# Mutating a minibinder against ribosomal silencing factor RsfS

The target is ribosomal silencing factor RsfS from Proteinivoraceae.

Target sequence: MEILQLTQTITKAIDDKKGEDIKILDLQGLTEIADYFIIATGNTQSHLKSICDFIEEKVKEKGITPIRIQGYDEAVWIVIDYGDIVVHLFNPEAREYYQLEKFWRNAKNIGIMSS

Starting binder sequence: SLSPEEEIDRYVDELVDKVARGKIIPGDAMMKGLFKIFDVAGDDSKLAHALMRKGMKRLKDKLEELERQ

Predicted starting complex, target first:
Amino acid sequence: MEILQLTQTITKAIDDKKGEDIKILDLQGLTEIADYFIIATGNTQSHLKSICDFIEEKVKEKGITPIRIQGYDEAVWIVIDYGDIVVHLFNPEAREYYQLEKFWRNAKNIGIMSS
Amino acid sequence: SLSPEEEIDRYVDELVDKVARGKIIPGDAMMKGLFKIFDVAGDDSKLAHALMRKGMKRLKDKLEELERQ
Repeated sequence: MEILQLTQTITKAIDDKKGEDIKILDLQGLTEIADYFIIATGNTQSHLKSICDFIEEKVKEKGITPIRIQGYDEAVWIVIDYGDIVVHLFNPEAREYYQLEKFWRNAKNIGIMSS
Repeated sequence: SLSPEEEIDRYVDELVDKVARGKIIPGDAMMKGLFKIFDVAGDDSKLAHALMRKGMKRLKDKLEELERQ
């Protein structure tokens, strides 16, 4: 599956589960960690877990499983590592506290669905 | 041997030094720190949470301090 198609699948899954403040960062040329980050907020522990579960379900329908999922149990900052795409699911306090996207100032905040 | 907290503190110091020397960018340091915490904590979710609160805060604060220099 192409990276753009995978990014759209993940973003739609987040939106369908009412994930908030969805941000897609294009990191190509900035880091070797990943090509894209997808960052979103869920309101509660159970909401974050349901978003994570739904992402896994929809991406698995495309034949892809994550390299790892971290932080699921505490659901403060869940990381879903698909290699070229890393998904970051935060509760609201963690989203504001860490402000992860600020550390990628030169990254383009792109609407992948527009291409 | 080092406690989990001491191991993370030492690793955070290494990451900050690498950023200061231009070897990695701050975003890379944040992700490497996070993955190290999960590696150290393993399946112990309470330990992971505790290390995140102390270790990631310390890393974030130090990286922001470097930015101001």

All structures and effects on binding here are computed rather than measured, and they may be mistaken.

## Helix 2 and its neighbors

The first candidate changes glycine 27 to proline in helix 2 of the starting binder, which serves as the template. Gly27 only grazes the target's Phe103 and Trp104. The mutation is predicted to be very harmful. No reliable bound arrangement emerges, so contacts cannot explain the result. Proline's ring may crowd this spot or distort the backbone.

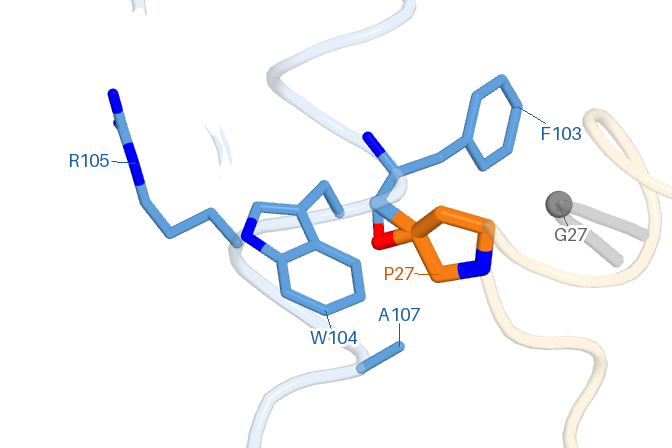
Binder glycine 27 to proline beside target Phe103, Trp104, Arg105 and Ala107, with the old residue gray, the new one orange and the target blue. Here and below, any dashes link polar atoms that lie close in one sampled model; a bond that most other predictions lack is treated as absent in the text.

Next come phenylalanine 38 to valine in helix 2 and lysine 46 to arginine in helix 3. Phe38 rests against target Gln70 and Val79, while Lys46 brushes target Glu74. The calculation disfavors the pair. Val38 meets target Arg68 and Gln70 but misses Val79, and Arg46 finds no steady partner. Elsewhere, binder Ile25 leaves target Trp104, although binder Gly27, Met30 and Met31 gain contacts. Valine may be too short to replace the ring, but neither mutation is tested alone.

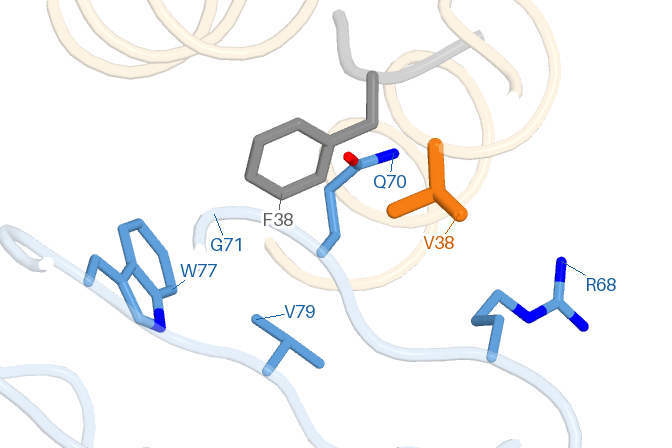
Binder phenylalanine 38 to valine, with target Arg68, Gln70, Trp77 and Val79.

Arginine 21 to alanine alters a helix 1 residue that has no lasting contact with the target. It is predicted to be harmless but no real improvement, so the template stays. Alanine makes no lasting contact either, which probably explains the indifference.

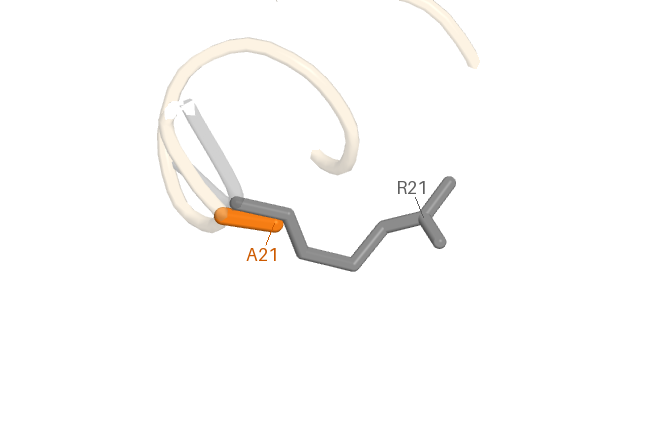
Binder arginine 21 to alanine, with no target residue near enough to draw.

## Helix 3 and the target's Gln70 to Trp77 stretch

Alanine 48 to glutamate lengthens a helix 3 side chain that has no steady partner on the target. The predicted effect is strongly positive, and this candidate becomes the template. Glu48 hydrogen bonds to the backbone of target Gly71. Binder Met31 also gains packing against target Trp104, and binder Asp61 a hydrogen bond to target Tyr97. Glutamate probably spans a gap that alanine cannot, offering its carboxylate to a backbone NH in the target's loop.

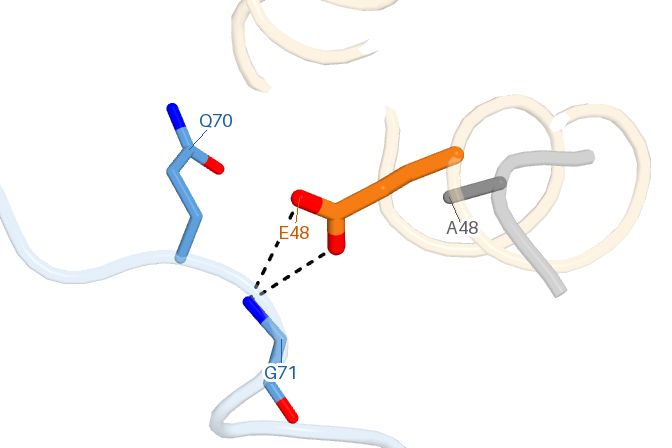
Binder alanine 48 to glutamate, with target Gln70 and Gly71.

On the Glu48 template, proline 26 to leucine is paired with methionine 52 to leucine. Pro26, in helix 2, lies against target Phe103, and Met52, in helix 3, against target Trp77. Together the mutations are computed to be unfavorable. Leu26 only skims Phe103, while Leu52 gives up Trp77 for a faint touch on target Tyr98. Both leucines seem to fit the aromatic surface less closely, so being hydrophobic is apparently not enough.

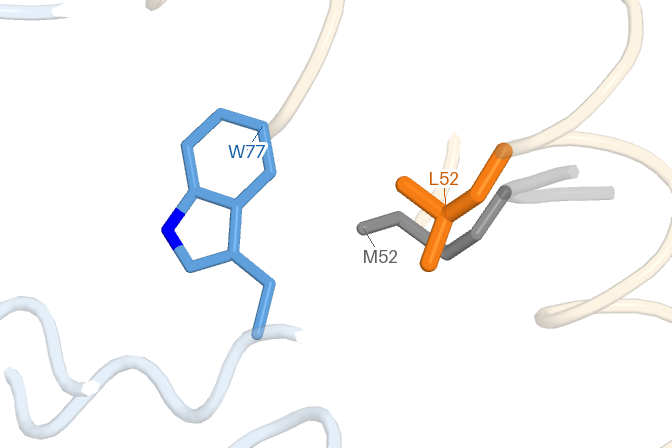
Binder methionine 52 to leucine, with target Trp77.

Another candidate combines phenylalanine 38 to tyrosine with serine 45 to tyrosine. In this template Phe38 contacts target Arg68, Gln70 and Val79, and Ser45 of helix 3 sits against target Asp73 and hydrogen bonds to it. The pair is predicted to destabilize the complex greatly. Tyr38 retains only Gln70, and Tyr45 touches Asp73 without the hydrogen bond. An added hydroxyl may suit nonpolar Val79 poorly, and Tyr45 may hold its hydroxyl too far out to stand in for serine.

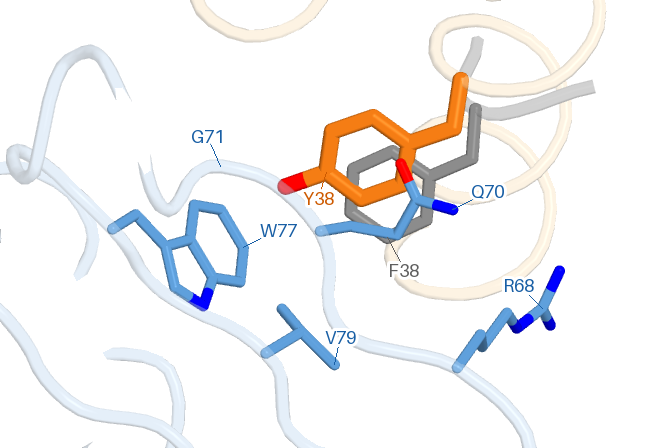
Binder phenylalanine 38 to tyrosine, with target Arg68, Gln70, Trp77 and Val79.

## Around the target's Tyr97, Trp104 and Phe37

Lysine 60 to glutamate reverses a charge in helix 3. Lys60 lies along target Tyr97 and Tyr98 and hydrogen bonds to the Tyr97 backbone. The predicted effect is negative. Glu60 contacts target Phe103 instead, and binder Asp61 loses its bond to Tyr97. New links from binder Arg53 to target Glu93 and Tyr97 do not make up the difference. Lysine's long chain and positive tip probably suit these aromatic rings better than a carboxylate does.

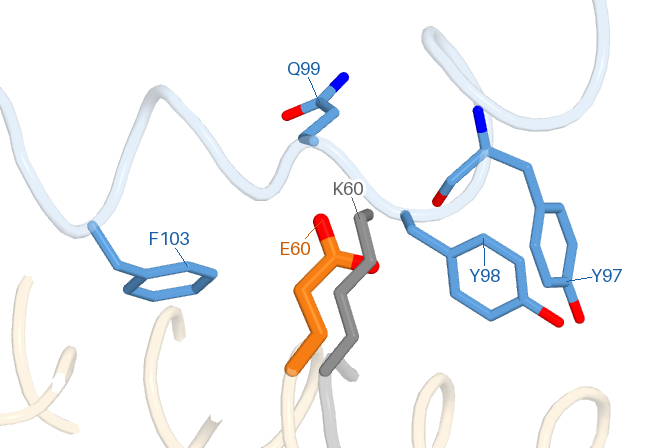
Binder lysine 60 to glutamate, with target Tyr97, Tyr98, Gln99 and Phe103.

Methionine 31 to valine comes with methionine 56 to glutamine. Met31, in helix 2, nestles among target Ile33, Phe37, His88 and Trp104, and Met56, in helix 3, spans target Trp77 and Tyr98. This candidate is strongly disfavored by the calculation. Val31 no longer reaches His88, Gln56 loses Trp77, and binder Ser45 loses its bond to target Asp73. A polar amide may be a poor substitute for methionine between aromatic rings, though the shorter valine could also contribute.

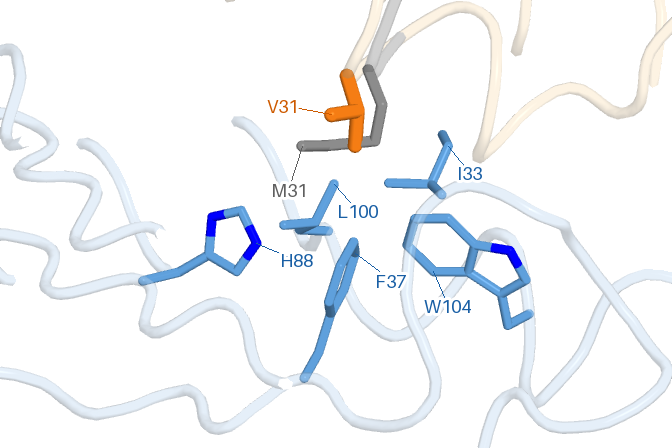
Binder methionine 31 to valine, with target Ile33, Phe37, His88 and Trp104.

Glycine 27 to aspartate returns to the position that lightly touches target Phe103 and Trp104. The mutation is computed to be highly unfavorable. Asp27 presses against both residues and hydrogen bonds to the Trp104 backbone, while binder Asp61 loses its bond to target Tyr97. These contacts do not readily explain so large a penalty. Taken with the proline result, it suggests that the site needs glycine's small size.

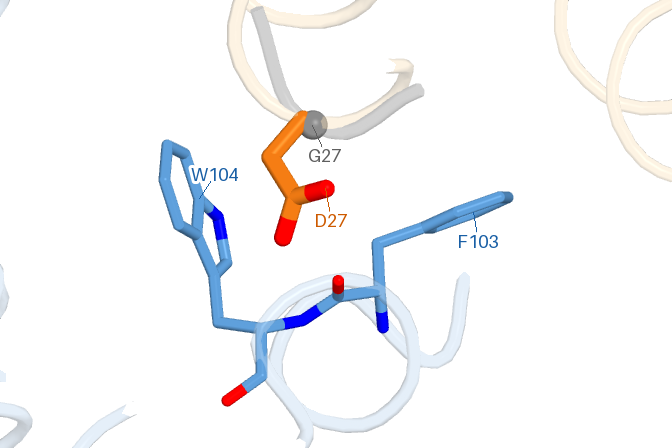
Binder glycine 27 to aspartate, with target Phe103 and Trp104.

The next mutations are methionine 31 to arginine and glutamate 67 to aspartate. Met31 touches target Ile33, Phe37, His88 and Trp104, and Glu67, late in helix 3, forms a salt bridge with target Arg105. Their predicted effect is strongly negative. Asp67 preserves the bridge, whereas Arg31 keeps only Ile33 and Phe37, and binder Asp61 again loses its bond to target Tyr97. A large charged group in a mostly nonpolar pocket is the likelier cause, although it is not isolated.

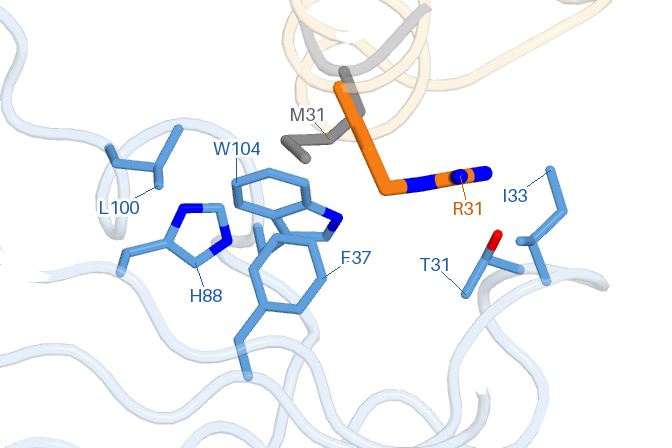
Binder methionine 31 to arginine, with target Ile33, Phe37, His88 and Trp104.

## The target's strands and bordering loops

Aspartate 39 to proline is tried with serine 45 to glycine. Asp39, in helix 2, makes a salt bridge to target Arg68, and Ser45 hydrogen bonds to target Asp73. The combination is predicted to be very harmful. Neither new residue holds a steady contact, and binder Phe38, Glu48 and Met52 lose target Val79, Gly71 and Trp77, respectively. Proline and glycine both tend to weaken helices, which may explain why the losses spread.

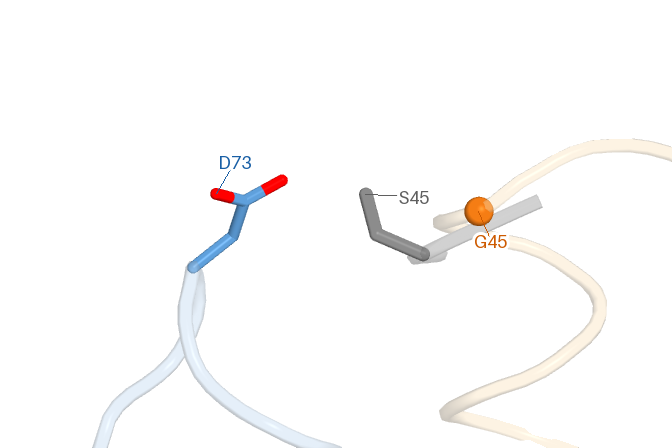
Binder serine 45 to glycine, with target Asp73.

Methionine 30 to tyrosine and methionine 31 to valine change neighbors in helix 2. Met30 leans on target Phe103, and Met31 occupies the target pocket beside His88. The predicted effect is roughly neutral, and the template is kept. Tyr30 contacts target Leu100 and Phe103 and hydrogen bonds to the target's Tyr98 backbone, while Val31 again misses His88. In the binder's helix 3, His49 and Arg53 gain contacts as Met56 and Lys60 lose some. Either valine costs little here or the tyrosine offsets it.

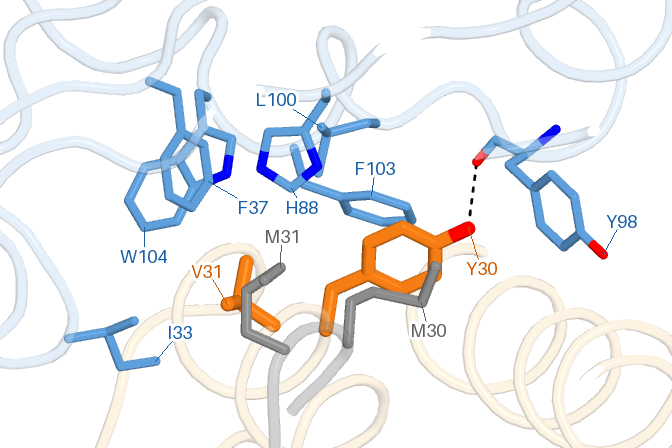
Binder methionine 30 to tyrosine and methionine 31 to valine, with target Ile33, Phe37, His88, Tyr98, Leu100 and Phe103.

Also in helix 2, aspartate 28 to glutamate joins phenylalanine 35 to tyrosine. Asp28 hydrogen bonds to target Thr31, and Phe35 makes only glancing contact with target Ile33, Arg68 and Asp81. The pair is predicted to stabilize the complex, and both mutations enter the template. Glu28 keeps the bond and adds packing against target Thr31, Ile33 and Trp104, while Tyr35 hydrogen bonds to Asp81. Binder Gly27 gains a backbone-to-backbone hydrogen bond with target Phe103, though binder Asp61 loses its bond to target Tyr97. The extra methylene and hydroxyl each plausibly close a small gap, but their shares are unknown.

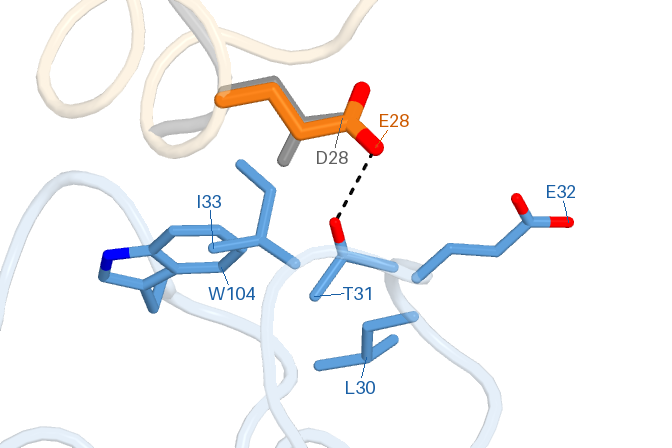
Binder aspartate 28 to glutamate, with target Thr31, Glu32, Ile33 and Trp104.

The template, now carrying Glu28, Tyr35 and Glu48, receives methionine 31 to glutamine and aspartate 61 to glutamate. Met31 here contacts target Ile33, Phe37 and His88, and Asp61, in helix 3, scarcely reaches target Tyr97. The calculation favors this candidate, making it the template. Gln31 stays against Ile33 and Phe37 and hydrogen bonds to His88, and Glu61 hydrogen bonds to Tyr97. Glutamine offers roughly methionine's reach with a neutral polar tip, and glutamate reaches farther than aspartate. Either or both could account for the gain.

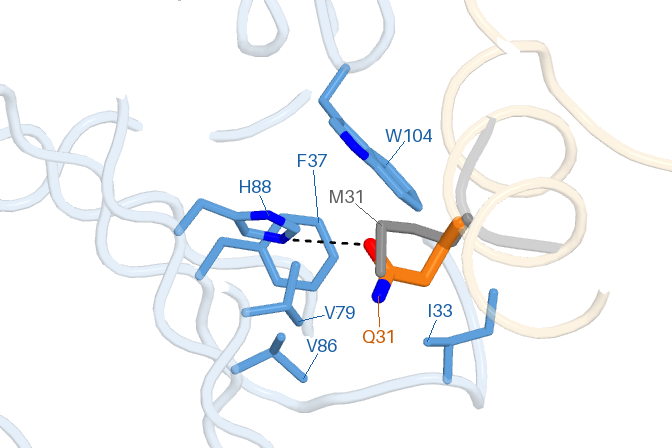
Binder methionine 31 to glutamine, with target Ile33, Phe37, His88 and Trp104.

## Contacts with the target's Val79, Tyr97 and Glu74

Phenylalanine 38 to tryptophan is combined with lysine 60 to valine. Phe38 covers target Arg68, Gln70 and Val79, and Lys60 now lies against target Tyr97, Tyr98 and Phe103. The mutations are predicted to be harmful together. Val60 keeps the same partners, but Trp38 loses Val79, and the salt bridge from binder Asp39 to target Arg68 disappears. The larger ring may fit poorly, though a cost from removing lysine's charge cannot be excluded.

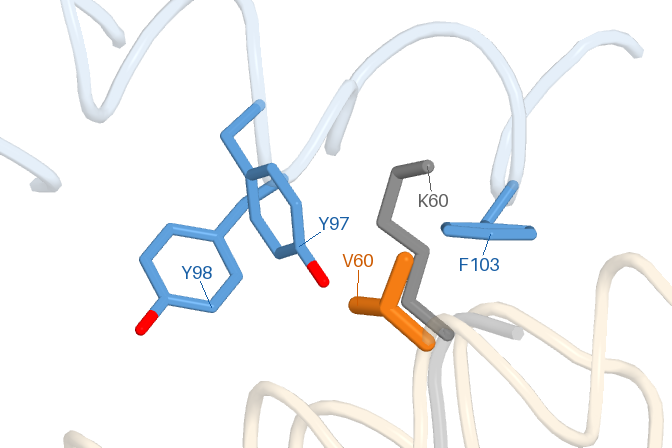
Binder lysine 60 to valine, with target Tyr97, Tyr98 and Phe103.

Histidine 49 to alanine trims a helix 3 residue that rests on target Glu74. The mutation is computed to be about neutral and is not carried forward. Ala49 still contacts Glu74, suggesting that the imidazole ring adds little.

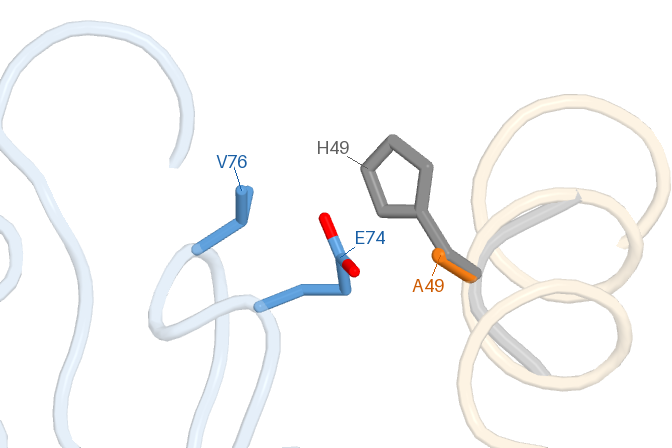
Binder histidine 49 to alanine, with target Glu74 and Val76.

## The whole interface

The best design carries aspartate 28 to glutamate, methionine 31 to glutamine, phenylalanine 35 to tyrosine, alanine 48 to glutamate and aspartate 61 to glutamate. The calculation strongly favors it over the starting binder and models its interface with confidence.

Final binder sequence: SLSPEEEIDRYVDELVDKVARGKIIPGEAMQKGLYKIFDVAGDDSKLEHALMRKGMKRLKEKLEELERQ

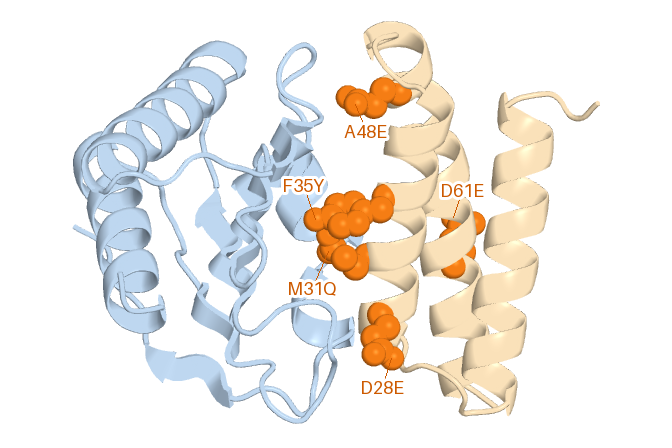
The final complex, with the target pale blue, the binder pale orange and the side chains that differ from the start as orange spheres.

The predictions favor a binder that fits closely over the target's nonpolar residues, with binder Phe38 on target Val79, binder Leu34, Met52 and Met56 on target Trp77, and binder Pro26, Met30 and Leu63 on target Phe103. They also favor glycine at binder position 27, close to the target's backbone, and lysine at 60 along target Tyr97 and Tyr98.

Around that core, they favor polar side chains of the length needed to reach a partner. The clearest case is binder Glu48, which reaches the target's Gly71 backbone. Binder Glu28 and Tyr35, bonding to target Thr31 and Asp81, are supported as a pair, as are binder Gln31 and Glu61, bonding to target His88 and Tyr97. Binder Ser45, Asp39 and Glu67 keep their links to target Asp73, Arg68 and Arg105, while binder positions 21 and 49 tolerate alanine.

The predictions disfavor proline or aspartate at binder position 27 and glutamate at 60. With less certainty, because the mutations come in pairs, they also argue against replacing Phe38 or Ser45, and against leucine at 26 or 52, arginine at 31, proline at 39 and glutamine at 56.